Antibody variants against primosomal replication protein N

A proline in a short loop between two strands marked the site studied on primosomal replication protein N from Pseudomonadota. Nothing was assayed; all structures and effects on binding were computed predictions.

Target sequence: MNCNQVVLTGRIAEMDALRYTPAGLPLMAFRIGHVSEQIEAGFKRKVECEIPAIAMGDPAQIVAGWKAGDSIKAAGFLARKSQHSQQLVLHLNRIELIEKG

Starting antibody Fv: VH: QVQLVESGGGVVRPGRSLRLSCAASGFTFSGYHMNWVRQAPGKGLEWVAYIRFDGSEKYYRDSVKGRFTISRDDSKNTLYLQMNSLRTEDTAVYYCARAAYPSEPSSDKYGGEVVWGLGTTVTVSS VL: DIVMTQSPLSLSVTPGEPASISCRSSQSLEEYYDLTDLDWYLQKPGHSPQLLIYLASNRASGVPDRFSGSGSGTEYTLKISRVEAEDVGVYYCMQTGEFPATFGQGTKLEIK

Numbering was sequential along each chain. Antibody residues are labelled heavy or light, and all others belong to the target. Each mutant was made from and compared with the reference, the best design at that point.

(1) Heavy tyrosine 101 to phenylalanine was combined with heavy tyrosine 110 to glutamine. Neither tyrosine had assignable contacts, because the starting design could not be placed reliably. Predicted binding was far stronger than that of the start, and the mutant became the reference. Heavy Phe101 lay against Ala23, Gly24 and Leu25 and shared a backbone hydrogen bond with Ala23, while heavy Gln110 made no lasting contact. A plain aromatic ring may have suited this nonpolar patch, although the comparison did not separate the edits.

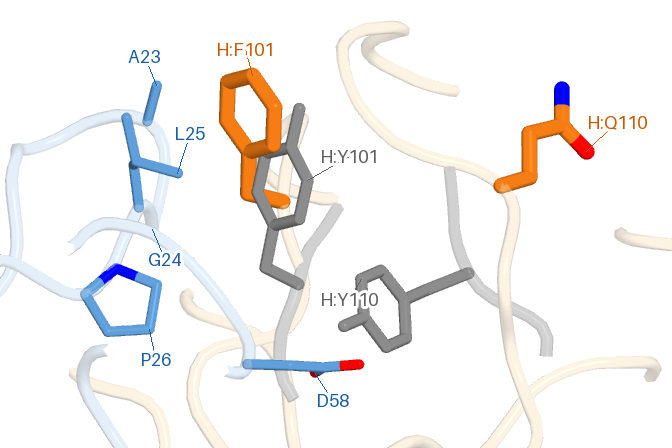
Heavy tyrosine 101 to phenylalanine and heavy tyrosine 110 to glutamine, with old side chains gray, new ones orange, and target Ala23, Gly24, Leu25, Pro26 and Asp58 blue. These views use one predicted model apiece and draw its polar contacts as dashes; the text follows the consensus of the predictions, so the two can differ.

(2) Heavy arginine 52 to glutamate accompanied light tyrosine 33 to isoleucine. The arginine had rested on Tyr20, and the tyrosine on Ile54, Met56 and Val89. Under these edits, predicted affinity fell sharply. No dependable binding mode emerged; the charge reversal, the loss of the ring, or both could have been responsible.

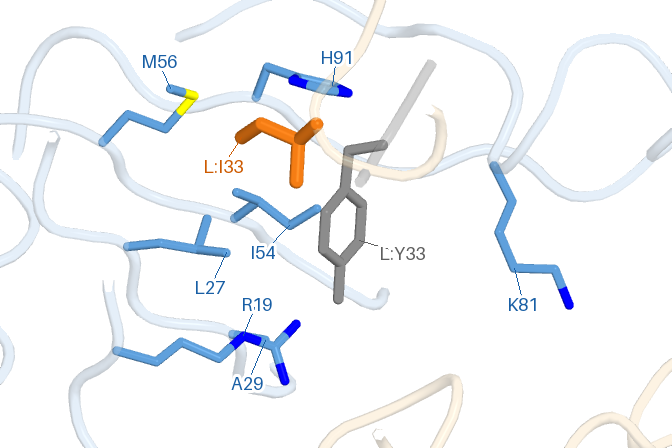
Light tyrosine 33 to isoleucine, with target Leu27, Ile54, Met56 and Lys81.

(3) Heavy serine 103 to phenylalanine was paired with light tyrosine 33 to leucine. The serine had touched Tyr20 and hydrogen-bonded to the Gly24 backbone and, through its own backbone, to Gln61; the tyrosine had covered Ile54, Met56 and Val89. The modelled grip was far looser than before. The antibody's position became uncertain. Phenylalanine may have crowded the serine's site, and leucine may have lacked the tyrosine's reach.

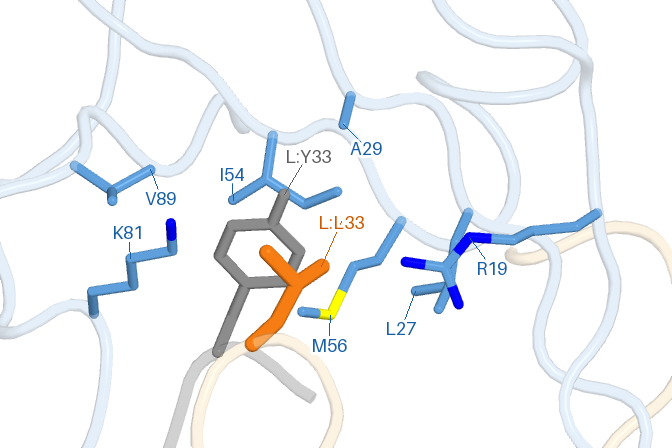
Light tyrosine 33 to leucine, overlaid on the reference pose, with target Ile54, Met56 and Val89.

(4) Heavy histidine 33 to tyrosine came with light glutamate 31 to leucine. The histidine had contacted Tyr20, Pro22 and Gly24 and hydrogen-bonded to the Thr21 backbone; the glutamate had no regular target partner. The edits rendered the antibody a far less potent binder in the prediction. No contacts could be assigned. The larger ring possibly fitted poorly against the proline loop, but either edit could have contributed.

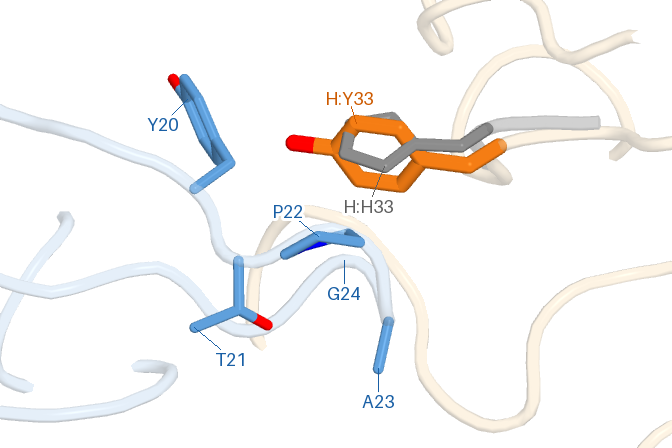
Heavy histidine 33 to tyrosine, overlaid on the reference pose, with target Tyr20 through Gly24.

(5) Heavy phenylalanine 101 to tyrosine and heavy serine 103 to arginine altered the ring on Ala23, Gly24 and Leu25 and the serine beside Tyr20, Gly24 and Gln61. In the computation, the pair appeared to compromise binding severely. The complex had no reliable geometry, and the effects of the added hydroxyl and the long, charged side chain could not be told apart.

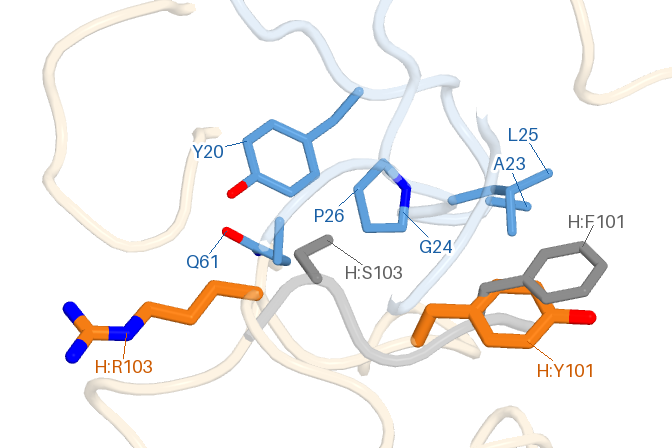
Heavy phenylalanine 101 to tyrosine and heavy serine 103 to arginine, with target Tyr20, Gly24, Leu25 and Gln61.

(6) Heavy alanine 99 to leucine was joined by light tyrosine 33 to phenylalanine. The alanine had met Ala23, and the tyrosine Ile54, Met56 and Val89. Predicted binding was far weaker than that of the reference. The mutant could not be placed with confidence. Extra bulk at Ala23 and loss of the tyrosine hydroxyl were both plausible causes.

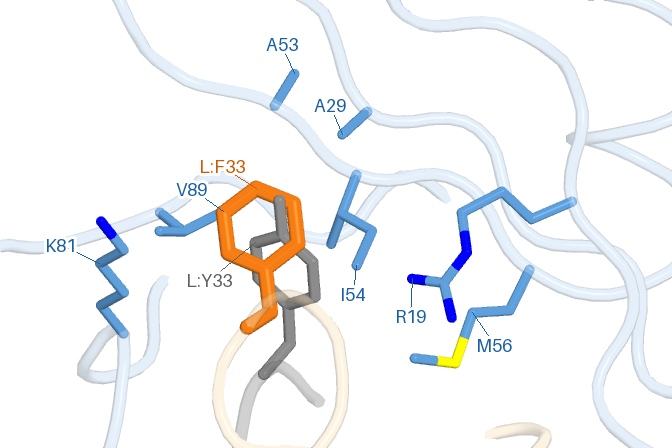
Light tyrosine 33 to phenylalanine, with target Ile54, Met56 and Val89.

(7) Heavy alanine 100 to tryptophan was made with light threonine 96 to leucine. The alanine had shared a backbone hydrogen bond with Ala23, and the threonine had grazed Pro22. Computed affinity dropped steeply. No trustworthy interface remained, perhaps because one or both larger side chains left too little room for the proline loop.

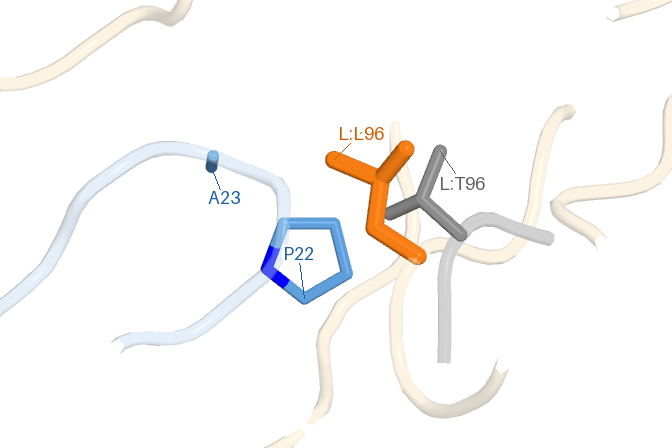
Light threonine 96 to leucine, with target Pro22 and Ala23.

(8) Heavy serine 103 to arginine, alone, replaced the residue touching Tyr20, Gly24 and Gln61. The predicted grip was much looser. The antibody had no settled orientation, suggesting that a site suited to a small hydrogen-bonding residue could not accommodate arginine. This edit would have sufficed to explain mutant 5.

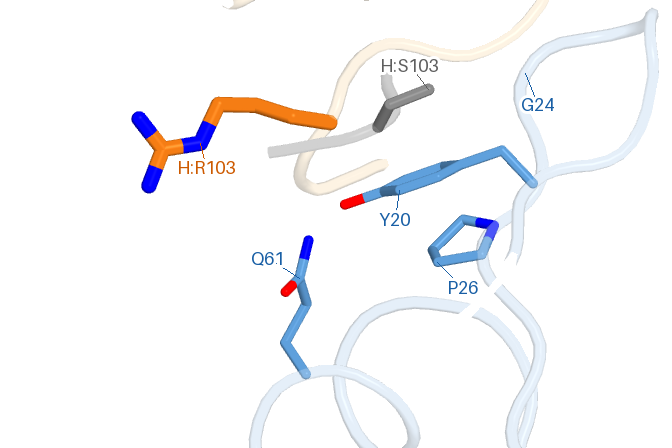
Heavy serine 103 to arginine, with target Tyr20, Gly24, Pro26 and Gln61.

(9) Heavy alanine 100 to isoleucine accompanied heavy glutamate 104 to aspartate. The alanine's backbone had bonded to Ala23, and the glutamate had brushed Gln61. The edits left the antibody far less potent in modelled binding. Its contacts were indeterminate. Branched isoleucine may have disturbed the backbone pairing, though a role for the aspartate was not excluded.

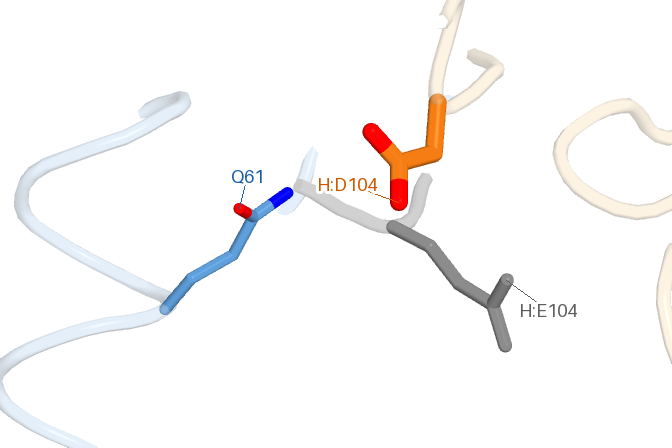
Heavy glutamate 104 to aspartate, overlaid on the reference pose, with target Gln61.

(10) Heavy phenylalanine 101 to arginine and heavy serine 103 to histidine changed residues that together had held Tyr20, Ala23 through Leu25, and Gln61. The prediction indicated badly compromised binding. No credible arrangement was found. A charge on the nonpolar patch, or a ring in the serine's place, could have been the cause.

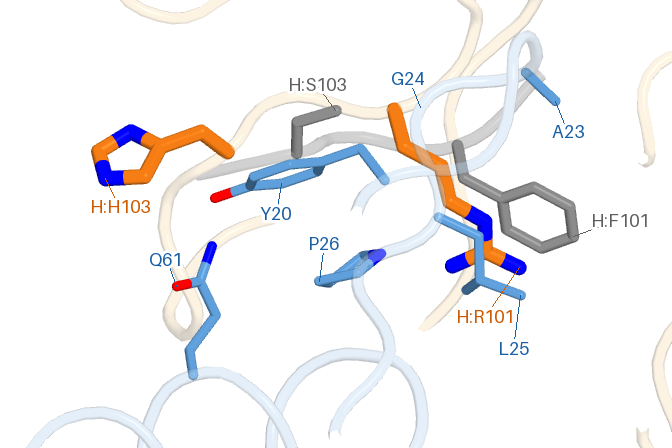
Heavy phenylalanine 101 to arginine and heavy serine 103 to histidine, with target Tyr20, Gly24, Leu25 and Gln61.

(11) Light aspartate 34 to proline replaced a residue that had touched Ser82 and hydrogen-bonded to the backbones of Lys81 and Gln83, the former through its own backbone. Computed binding was far weaker than that of the reference. The binding mode became unclear. Proline lacks an amide hydrogen and restricts the backbone, which probably interfered with these bonds or with the loop's shape.

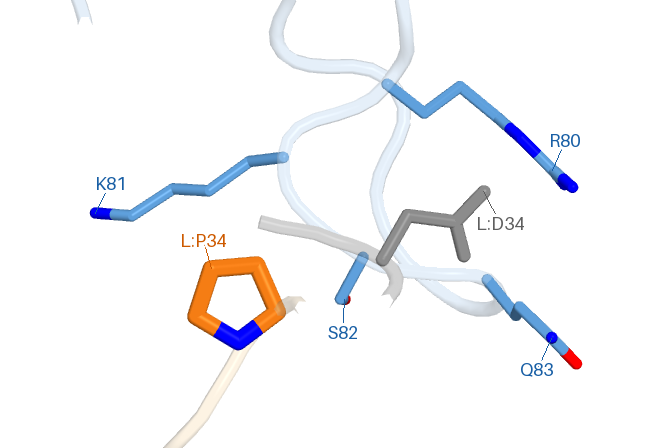
Light aspartate 34 to proline, overlaid on the reference pose, with target Arg80 through Gln83.

(12) Light glutamate 31 to histidine changed a residue with no persistent target contact. Under this edit, predicted affinity went down greatly. The antibody could no longer be positioned reliably, a result the contacts did not explain.

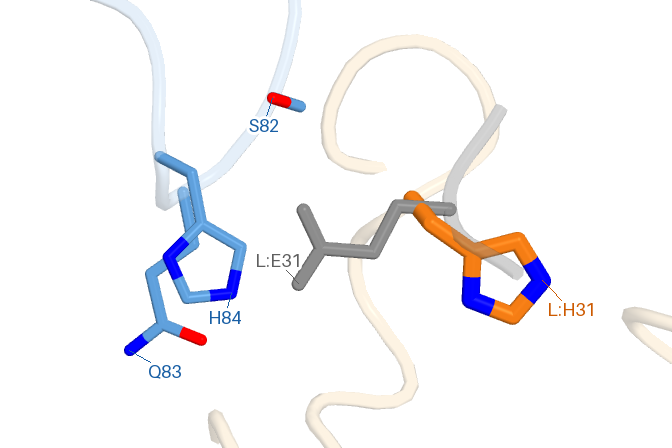
Light glutamate 31 to histidine, with target Ser82, Gln83 and His84.

(13) Heavy alanine 100 to glutamine was paired with light aspartate 37 to serine. The alanine had bonded to the Ala23 backbone, and the aspartate had lightly touched Thr21 and Ala23. The modelled grip was looser than before. Heavy Gln100 kept the backbone bond, while light Ser37 had no stable contact. Hydrogen bonds appeared from light Ser28 to Gln83 and from light Tyr33 to Lys81, but heavy His33 lost Thr21 and Pro22, and heavy Ala99 lost Ala23. The losses around the proline loop apparently outweighed the gains.

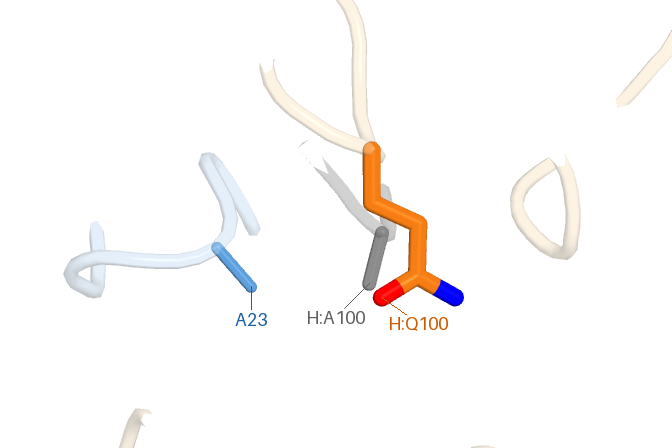
Heavy alanine 100 to glutamine, with target Ala23.

(14) Heavy phenylalanine 101 to tyrosine, alone, added a hydroxyl to the ring on Ala23, Gly24 and Leu25. It rendered the antibody far less potent in predicted binding. The tyrosine kept the same contacts, yet heavy His33 again lost Thr21 and Pro22, and heavy Ala99 lost Ala23. The hydroxyl therefore seemed to unseat neighbouring residues from the loop, which supported a role for phenylalanine in mutant 1.

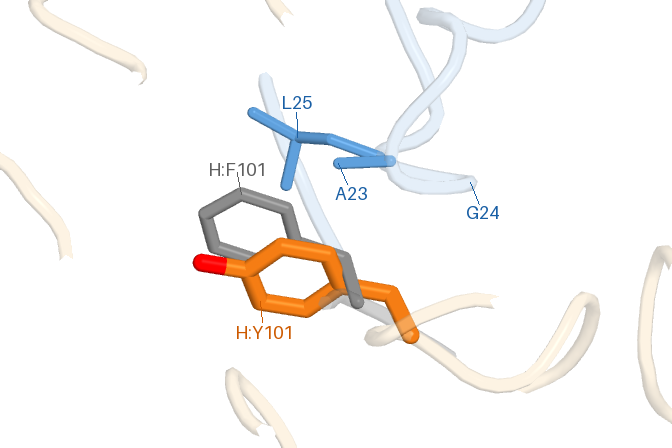
Heavy phenylalanine 101 to tyrosine, with target Ala23, Gly24 and Leu25.

(15) Light tyrosine 32 to aspartate replaced a ring that had leaned on Arg19 and Leu27. In the computation, the edit appeared to boost binding, and this mutant became the reference. Light Asp32 lay against Lys81 and formed a salt bridge with it. Light Tyr33 gained a backbone hydrogen bond with Lys81 and light Leu35 reached Leu27, while light Asp34 lost its bond to Gln83. Charge pairing probably helped anchor this antibody loop at the lysine.

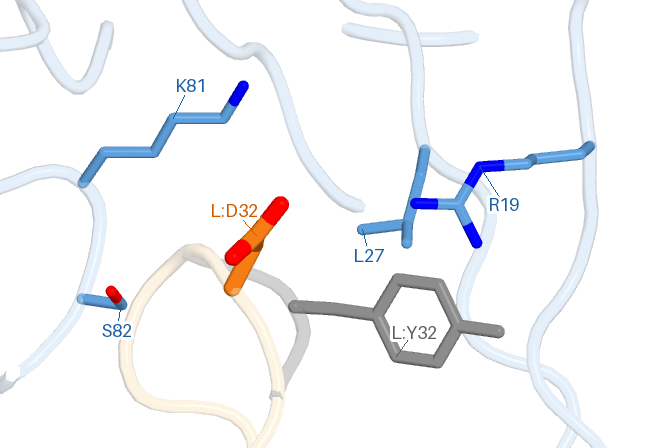
Light tyrosine 32 to aspartate, with target Arg19, Leu27, Lys81 and Ser82.

(16) Heavy glutamate 104 to lysine came with light aspartate 34 to glycine. In the current reference, the old residues only skimmed Gln61 and Lys81, respectively. Predicted binding was stronger than that of the reference, and both edits were carried forward. The new residues touched the same partners just as faintly, but light Glu30 gained a hydrogen bond to Gln83. Glycine may have let its loop adjust, or lysine may have improved the local charge balance; neither was tested alone.

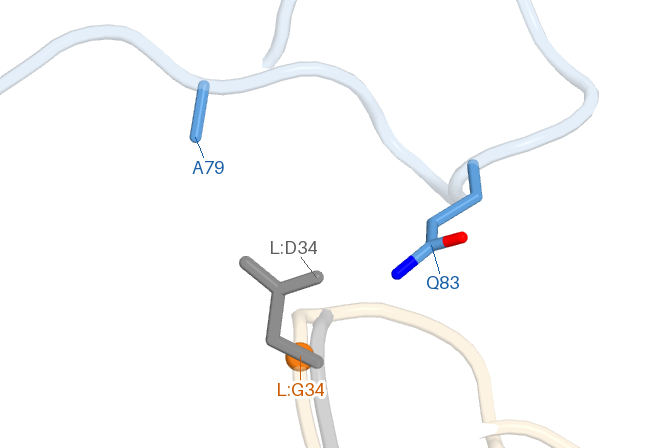
Light aspartate 34 to glycine, with target Ala79 and Gln83.

(17) Heavy alanine 99 to tyrosine was combined with heavy glutamine 110 to asparagine. The alanine had rested on Ala23, and the glutamine now had a marginal contact with Asp58. Under these edits, expected affinity fell substantially. Heavy Tyr99 touched both Pro22 and Ala23, while heavy Asn110 had no consistent partner. The ring may have strained the fit, but the contacts did not clearly explain the loss.

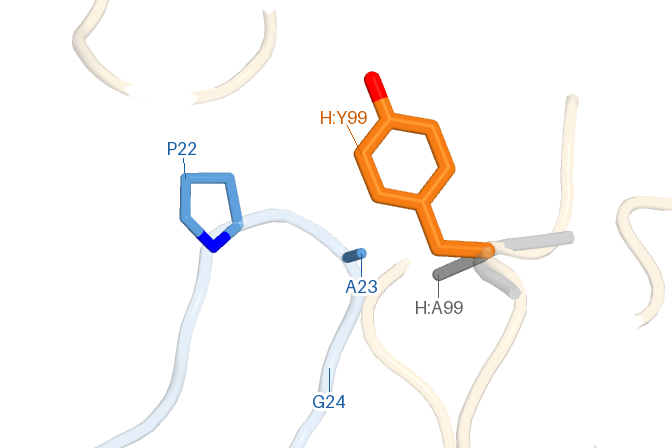
Heavy alanine 99 to tyrosine, with target Pro22, Ala23 and Gly24.

Mutant 16 was the best design overall and was predicted to bind far better than the start. It differed from the start in heavy Phe101, Lys104 and Gln110 and in light Asp32 and Gly34.

Final antibody Fv: VH: QVQLVESGGGVVRPGRSLRLSCAASGFTFSGYHMNWVRQAPGKGLEWVAYIRFDGSEKYYRDSVKGRFTISRDDSKNTLYLQMNSLRTEDTAVYYCARAAFPSKPSSDKQGGEVVWGLGTTVTVSS VL: DIVMTQSPLSLSVTPGEPASISCRSSQSLEEDYGLTDLDWYLQKPGHSPQLLIYLASNRASGVPDRFSGSGSGTEYTLKISRVEAEDVGVYYCMQTGEFPATFGQGTKLEIK

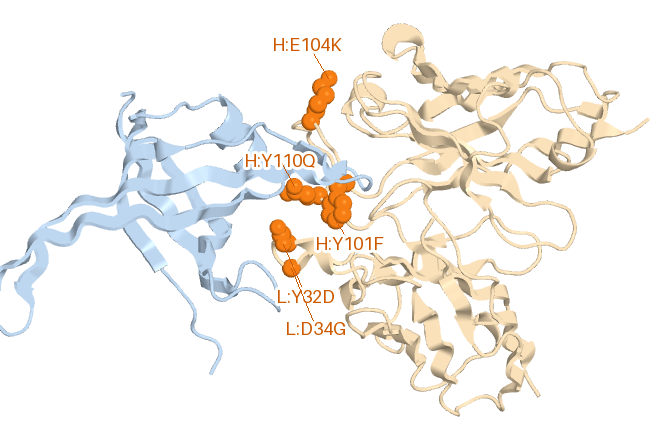
The whole final complex, with the target pale blue, the antibody pale orange, and side chains that differ from the start as orange spheres.

The predictions favored a close fit around target Tyr20 through Leu25. Heavy His33 hydrogen-bonded to the Thr21 backbone and, with light Phe99, contacted Pro22; heavy Arg52 and heavy Phe53 lay against Tyr20. Heavy position 101 called for a nonpolar aromatic ring, with phenylalanine clearly preferred to tyrosine. Small residues surrounded it: heavy Ala99 and heavy Ala100 at Ala23, and heavy Ser103 bonded to Gly24 and Gln61. Every mutant that enlarged one of these three fared worse, although only arginine at heavy position 103 was tested alone.

On the light chain, the predictions favored an acidic side chain at position 32 to pair with target Lys81. Light Tyr33 and light Leu35 covered the hydrophobic surface of Leu27, Ile54, Met56 and Val89, and light Glu30 supplied a hydrogen bond to Gln83. Every replacement of light Tyr33 fared poorly, though each came with a second edit. Glycine was compatible with light position 34. The single substitutions that the predictions argued against were proline at light 34, histidine at light 31, tyrosine at heavy 101 and arginine at heavy 103.